Side-chain swaps in a minibinder for a GAF domain-containing protein

The target is a GAF domain-containing protein from Gammaproteobacteria: MSENIAAIYKKLHDEMQNKVAIKLFTIMVLDPIEVTAKRAFTSHPTEYPTSGSKPTLVNRWSAQVIDNKTTFIANTTEEFADVFGDWKLINQLGCSSAVNIPVLKNGIVIGTVNVLDIENYFTKERVELLEAIVQEHTPELQQAFSNSLVSN

The starting binder is: SIDEIIIAIFRAINQMIALFQAFAQDDKFKNEDGEVDYDAVMEAMENTPEYKRLYQRYIRLIEALKKAKE

The two are predicted to dock like this:
């Protein structure tokens, strides 16, 4: 992975940590060729390695985040357990809330910025702040995501 | 360009996902608990002209991408 791509992801993670402390942070890049989501960055490489990928699933989560381009917010395990098969590992890491913020290019979701923390952590104010941070970094994220797909 | 081809591939995949989700809304594919029979949805969707057009476009775009990267 290019040093520039890694620096883009680290810069986003550092800014989010400075403004909203977050227990678990990942970036997923959608790969439309293999029809998978690939983890491009992780704060917890043992539990959530960047070598991992997931098949693209068709469910209420993808309808909201990918089709409707809308941030997913779940503030209890019950709210995400039906769409996150890894909910037990999430709980083991001390997390019971999750936010998935879509990153768009040309009106299409090309990846997500994902943040997780304790139950009820993601208030409306925190989510709006995180969305604003993602929006500020979107041009760099678009470049990083596109470059990772081109180099394949 | 390669970037334009990748965006077109995304658009084709998203259109197929949206078509799948539209089919999955029909109660005839749901059991008494409201659970969707995804195999039945996929079979019904695969037989439509719209899915066949999207799938063929997707395949041609994958081929175009491979050729552009050579």
């Amino acid at each position: 992975m290019s040093e520039n791509i890694a620096a883009i992801y680290k810069k986003l993670h550092d800014e989010m940590q400075n403004k909203v402390a977050i227990k678990l942070f990942t970036i997923m890049v959608l790969d439309p060729i293999e029809v998978t989501a690939k983890r491009a960055f992780t704060s917890h490489p043992t539990e959530y390695p960047t070598s991992g990928s997931k098949p693209t699933l068709v469910n209420r989560w993808s309808a909201q985040v990918i089709d409707n381009k809308t941030t997913f917010i779940a503030n209890t395990t019950e709210e995400f357990a039906d769409v996150f098969g890894d909910w037990k590992l999430i709980n083991q890491l001390g997390c019971s809330s999750a936010v998935n913020i879509p990153v768009l290019k040309n009106g299409i979701v090309i990846g997500t910025v994902n943040v997780l923390d304790i139950e009820n952590y993601f208030t409306k104010e925190r989510v709006e702040l995180l969305e604003a941070i993602v929006q500020e970094h979107t041009p760099e994220l678009q470049q990083a995501f596109s470059n990772s797909l081109v180099s394949n | 360009s390669i970037d334009e081809i990748i965006i077109a591939i995304f658009r084709a995949i998203n259109q197929m996902i949206a078509l799948f989700q539209a089919f999955a809304q029909d109660d005839k594919f749901k059991n008494e608990d409201g659970e969707v029979d995804y195999d039945a949805v996929m079979e019904a969707m695969e037989n439509t002209p719209e899915y066949k057009r999207l799938y063929q476009r997707y395949i041609r775009l994958i081929e175009a991408l491979k050729k552009a990267k050579e």

All structures and binding effects here are computational predictions, with no experimental measurements behind them.

Each trial alters the best design so far, called the parent sequence. In the binder's first helix, Ile9 rests against target Pro32. Does Ile9Leu gain or lose affinity? It gains predicted affinity and is kept. Leu9 touches the same proline, so the contacts alone do not explain the gain.

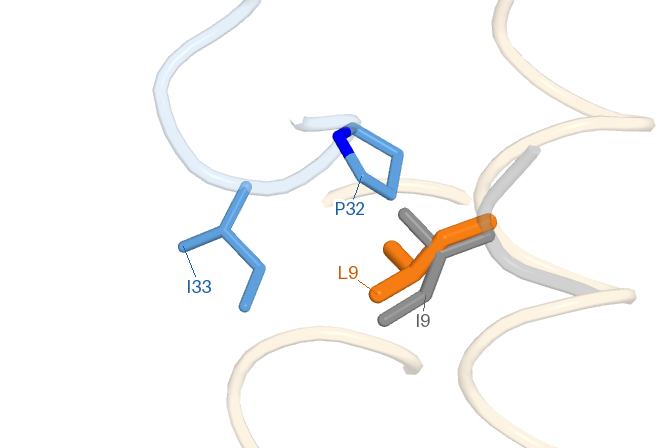
Ile9Leu beside target Pro32 and Ile33, with the old side chain gray, the new one orange and target residues blue. Only one of the repeated predictions is pictured each time, with dashes for its possible hydrogen bonds; the text counts only contacts that most of the models share.

Binder Phe10 lies against target Leu30, Pro32, Ile108 and Ile110, while Gln21, farther along helix 1, grazes Val58, Asn59, Ala63 and Asp67. Does Phe10Trp + Gln21His give the target a stronger partner? Yes, a stronger one is predicted, and both swaps stay. Trp10 gives up Ile108 but reaches target Phe145, Ser146 and Leu149, and hydrogen-bonds to the Leu30 backbone, which phenylalanine's ring cannot do. His21 settles against target Val58, Ser62 and Ala63 and hydrogen-bonds to Ser62. Either swap could be responsible.

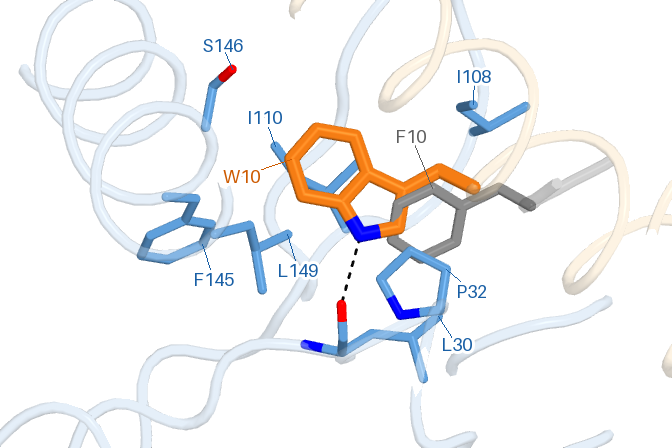
Phe10Trp among target Leu30, Pro32, Ile108, Ile110, Phe145, Ser146 and Leu149.

Binder Ile6, early in helix 1, contacts target Leu149 and Val150. Does Ile6Ser impair binding? Yes, predicted binding is severely impaired, and the swap is dropped. Ser6 only brushes Leu149. A small polar side chain probably leaves this hydrophobic patch poorly covered.

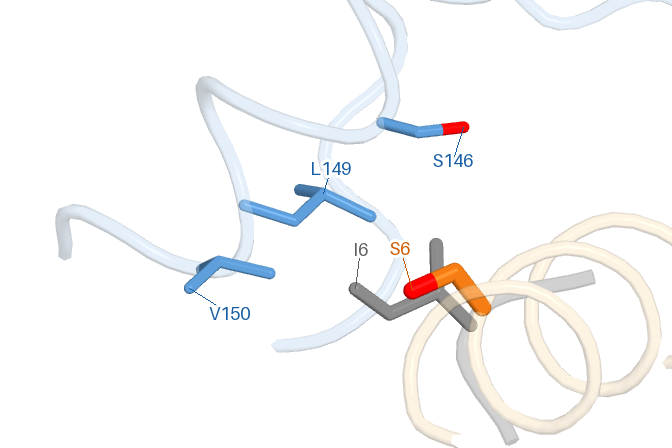
Ile6Ser near target Ser146, Leu149 and Val150.

Next door, binder Ile7 leans on target Lys105. Is Ile7Leu a gain-of-affinity swap? Yes, predicted affinity improves, and Leu7 joins the parent sequence. It retains Lys105 and adds target Ile108, perhaps because branching farther from the backbone extends its reach.

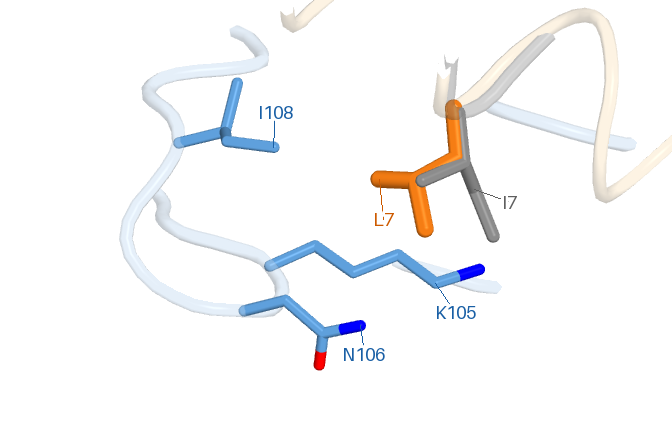
Ile7Leu near target Lys105, Asn106 and Ile108.

Binder Trp10 spans target residues from Leu30 to Leu149 and bonds to the Leu30 backbone. Does Trp10Val send binding up, down or leave it flat? Down, in the prediction, so tryptophan stays. Val10 touches only target Pro32, Ile108 and Ile110. Losing the hydrogen bond and the reach to the helix carrying Phe145 and Leu149 is the likely cost.

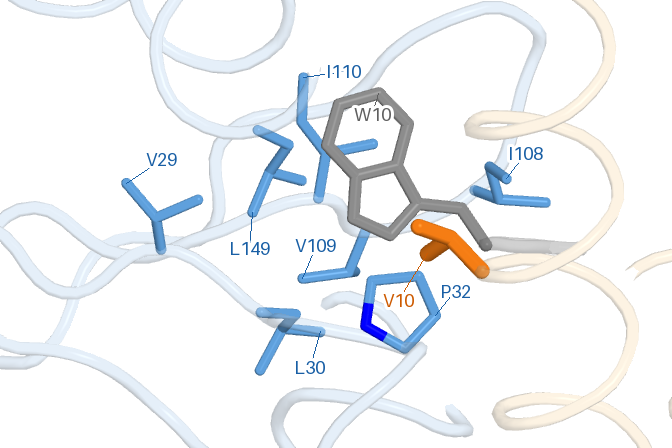
Trp10Val among target Leu30, Pro32, Ile108, Ile110 and Leu149.

While Trp10 occupies that pocket, Tyr58 in binder helix 3 hydrogen-bonds to the backbone of target Pro32 and Ile33. Does Trp10Leu + Tyr58Ile gain or lose affinity? It loses a great deal of predicted affinity and is discarded. The binder cannot be placed reliably, so no new contacts can be read. Neither replacement side chain can form hydrogen bonds, but the blame cannot be divided.

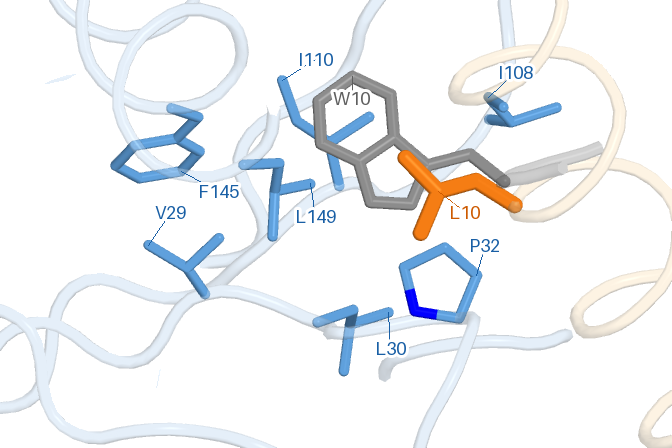
Trp10Leu, with target Leu30, Pro32, Ile110, Phe145 and Leu149.

Near the binder's C-terminus, Lys69 skims target Leu149, Val150 and Asn152, while Trp10 holds its pocket. Would Trp10Met + Lys69Leu make a stronger partner? No, a much weaker one is predicted, and neither swap stays. Met10 touches just target Pro32 and Ile110, and Leu69 finds no lasting contact. An underfilled pocket is a plausible cause, though Leu69 may contribute.

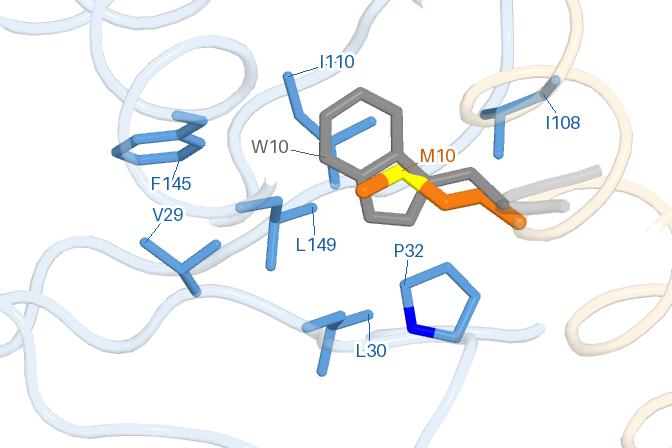
Trp10Met among target Leu30, Pro32, Ile110, Phe145 and Leu149.

Binder Leu7 sits against target Lys105 and Ile108. Does Leu7Asp impair binding? No, predicted binding is left about intact, and without a gain Leu7 remains. Asp7 loses Ile108 but forms a salt bridge with Lys105, so charge pairing may offset the lost hydrophobic contact.

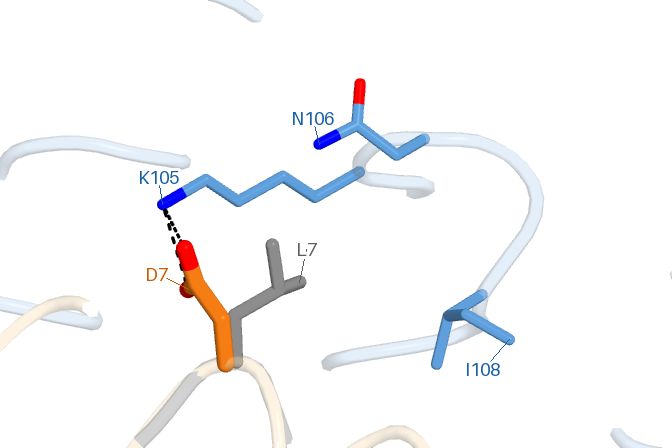
Leu7Asp near target Lys105, Asn106 and Ile108.

Binder Tyr58 bonds to the target backbone at Pro32 and Ile33. Is Tyr58Met a gain-of-affinity swap? No, predicted affinity is essentially unchanged, and tyrosine is retained. Met58 makes neither bond and hardly meets Pro32. Those bonds appear dispensable here, although a new one from binder Lys69 to the target Val150 backbone may compensate.

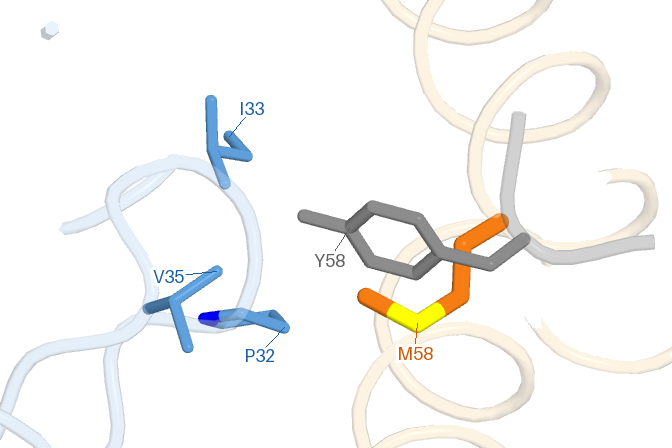
Tyr58Met beside target Pro32, Ile33 and Val35.

Binder Arg11 in helix 1 touches target Ile108, and Tyr38 in helix 2 lies against target Val58 and Asn59. With Arg11Ala + Tyr38Asn, is binding up, down or flat? Up, by prediction, and both swaps are carried forward. Ala11 still meets Ile108, while Asn38 scarcely reaches Val58. Binder Asn14 gains contact with target Val109, and His21 gains a hydrogen bond to target Asp67. Smaller side chains may let helix 1 seat better, but neither swap is tested alone.

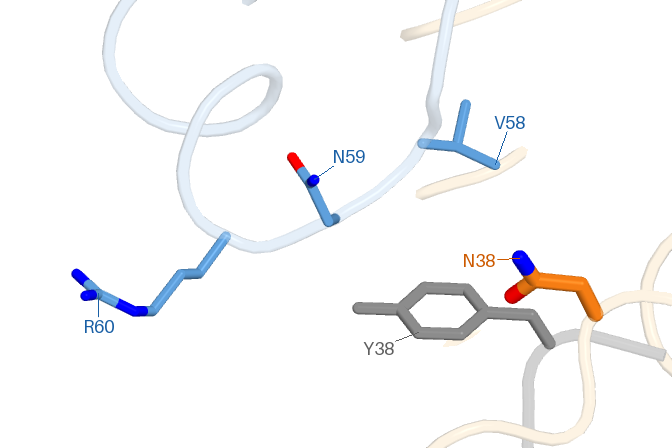
Tyr38Asn near target Val58, Asn59 and Arg60.

In binder helix 3, Pro49 has no persistent target contact, and Ile62 rests on target Ile33. Does Pro49Asp + Ile62Leu gain or lose affinity? Neither; predicted affinity is about conserved, and the parent sequence stands. Asp49 also stays clear of the target, and Leu62 keeps Ile33, suggesting that either hydrophobic isomer serves.

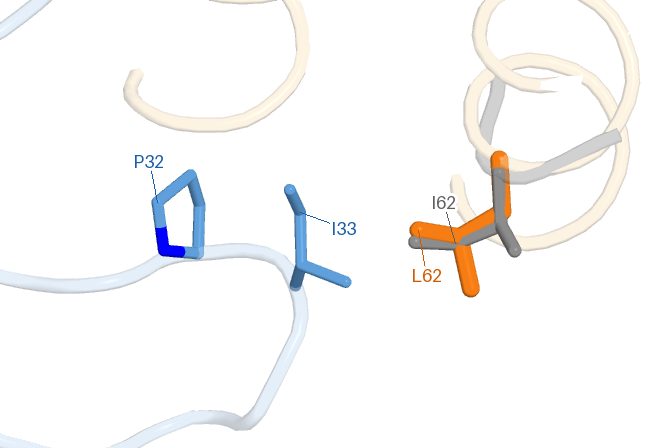
Ile62Leu beside target Pro32 and Ile33.

Binder Trp10 and Tyr58 both bond to the target backbone, at Leu30 and at Pro32 and Ile33 respectively. Does Trp10Phe + Tyr58His offer the target a stronger partner? No, the predicted partner is far weaker and is set aside. Phe10 contacts target Leu30, Pro32, Ile110 and Leu149 but loses Phe145, Ser146 and the hydrogen bond. His58 bonds only to Pro32. Since methionine is tolerated at 58, suspicion falls on Phe10, without proof.

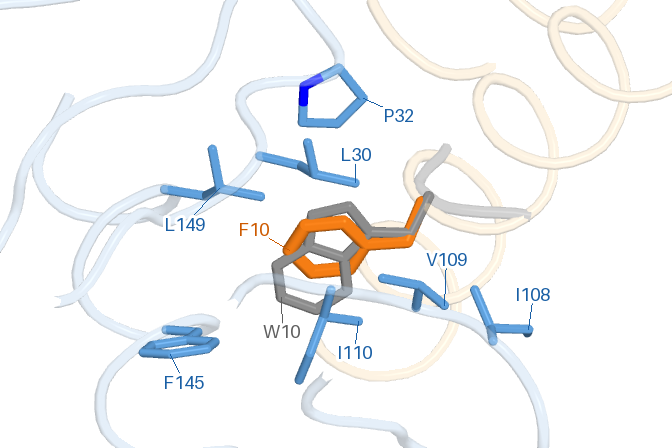
Trp10Phe among target Leu30, Pro32, Ile110, Phe145 and Leu149.

Binder Ile13, midway along helix 1, contacts target Leu30, Pro32 and Val35, while Asn38 grazes target Val58. Does Ile13Gln + Asn38Gln impair binding? No, predicted binding holds roughly steady, and the pair is not adopted. Gln13 trades Val35 for a hydrogen bond to the target Thr36 backbone. Gln38 reaches target Leu57 and bonds to the Val58 backbone. These gains may merely balance losses, including binder Tyr58's bond to Pro32.

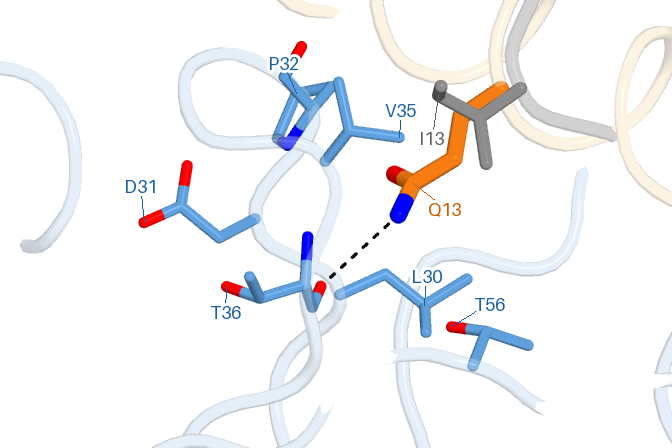
Ile13Gln near target Leu30, Pro32, Val35 and Thr36.

In helix 1, binder Ala18 hydrogen-bonds through its backbone to target Asp67, and Trp10 fills the pocket by Leu30. Is Trp10Leu + Ala18Asn a gain-of-affinity pair? No, it sharply reduces predicted affinity and is rejected. Asn18 touches and bonds to Asp67, but Leu10 keeps only target Leu30, Pro32 and Ile110. Binder Asn14 also loses target Ile108 and Val109. Losing tryptophan is again the likely cause, though Asn18 cannot be cleared.

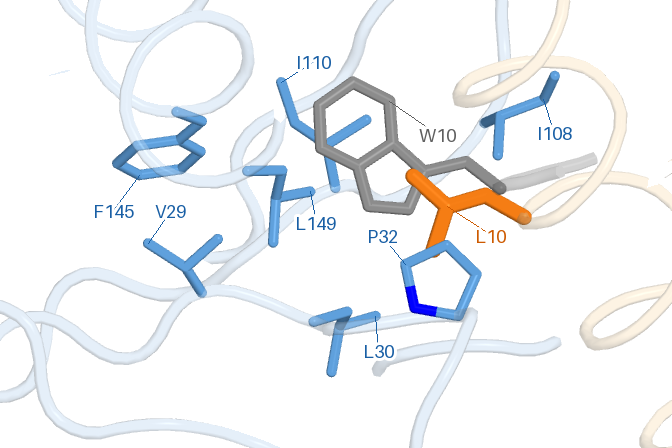
Trp10Leu among target Leu30, Pro32, Ile110, Phe145 and Leu149.

Binder Ile13 still touches target Leu30, Pro32 and Val35. With Ile13Gln alone, is binding up, down or flat? Flat, as predicted, so isoleucine stays. Gln13 keeps Leu30 and Pro32, this time without the Thr36 bond. Its methylene groups may supply enough of the same packing.

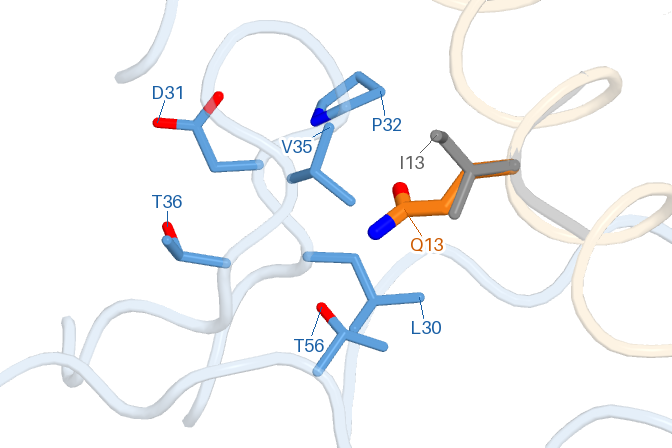
Ile13Gln near target Leu30, Pro32, Val35 and Thr36.

Binder Phe20, late in helix 1, rests on target Val58. Does Phe20Gly gain or lose affinity? Neither; predicted affinity is about the same, and Phe20 is retained. Gly20 hardly contacts Val58, but binder His21 picks up that residue, which may help explain why the ring is not missed.

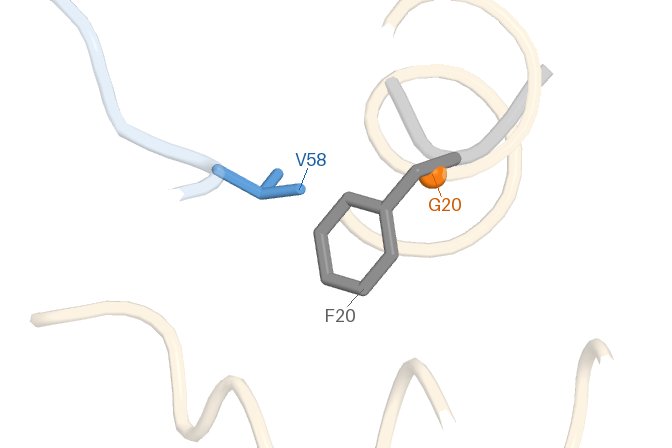
Phe20Gly beside target Val58.

The best design carries Ile7Leu + Ile9Leu + Phe10Trp + Arg11Ala + Gln21His + Tyr38Asn. It is predicted to bind far better than the start, with a confidently modelled interface.

Its sequence is: SIDEIILALWAAINQMIALFHAFAQDDKFKNEDGEVDNDAVMEAMENTPEYKRLYQRYIRLIEALKKAKE

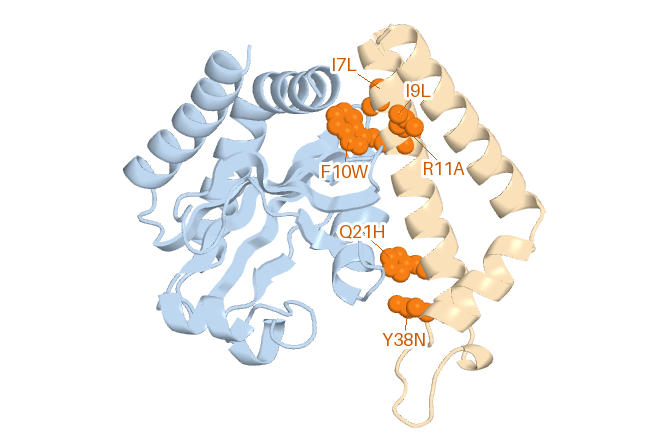
The final complex, with the target pale blue, the binder pale orange and side chains that differ from the start as orange spheres.

The predictions favor an interface carried mainly by binder helix 1. Position 10 wants tryptophan, which bridges target Leu30, Pro32 and Ile110 to Phe145, Ser146 and Leu149 while bonding to the Leu30 backbone. Position 6 wants a substantial hydrophobic side chain against target Leu149. Leucine is preferred to isoleucine at 9, on target Pro32, and at 7, by target Lys105 and Ile108, where aspartate does about as well.

Histidine at binder position 21, bonding to target Ser62 and Asp67, and the smaller Ala11 and Asn38 are also favored, though each arrives as part of a pair. Binder positions 13, 20, 49, 58 and 62 tolerate at least one alternative, and extra polar contacts do not automatically improve predicted binding. The changes to avoid are a small polar residue at 6 and anything smaller than tryptophan at 10, since every trial that removes that tryptophan is predicted to bind more weakly.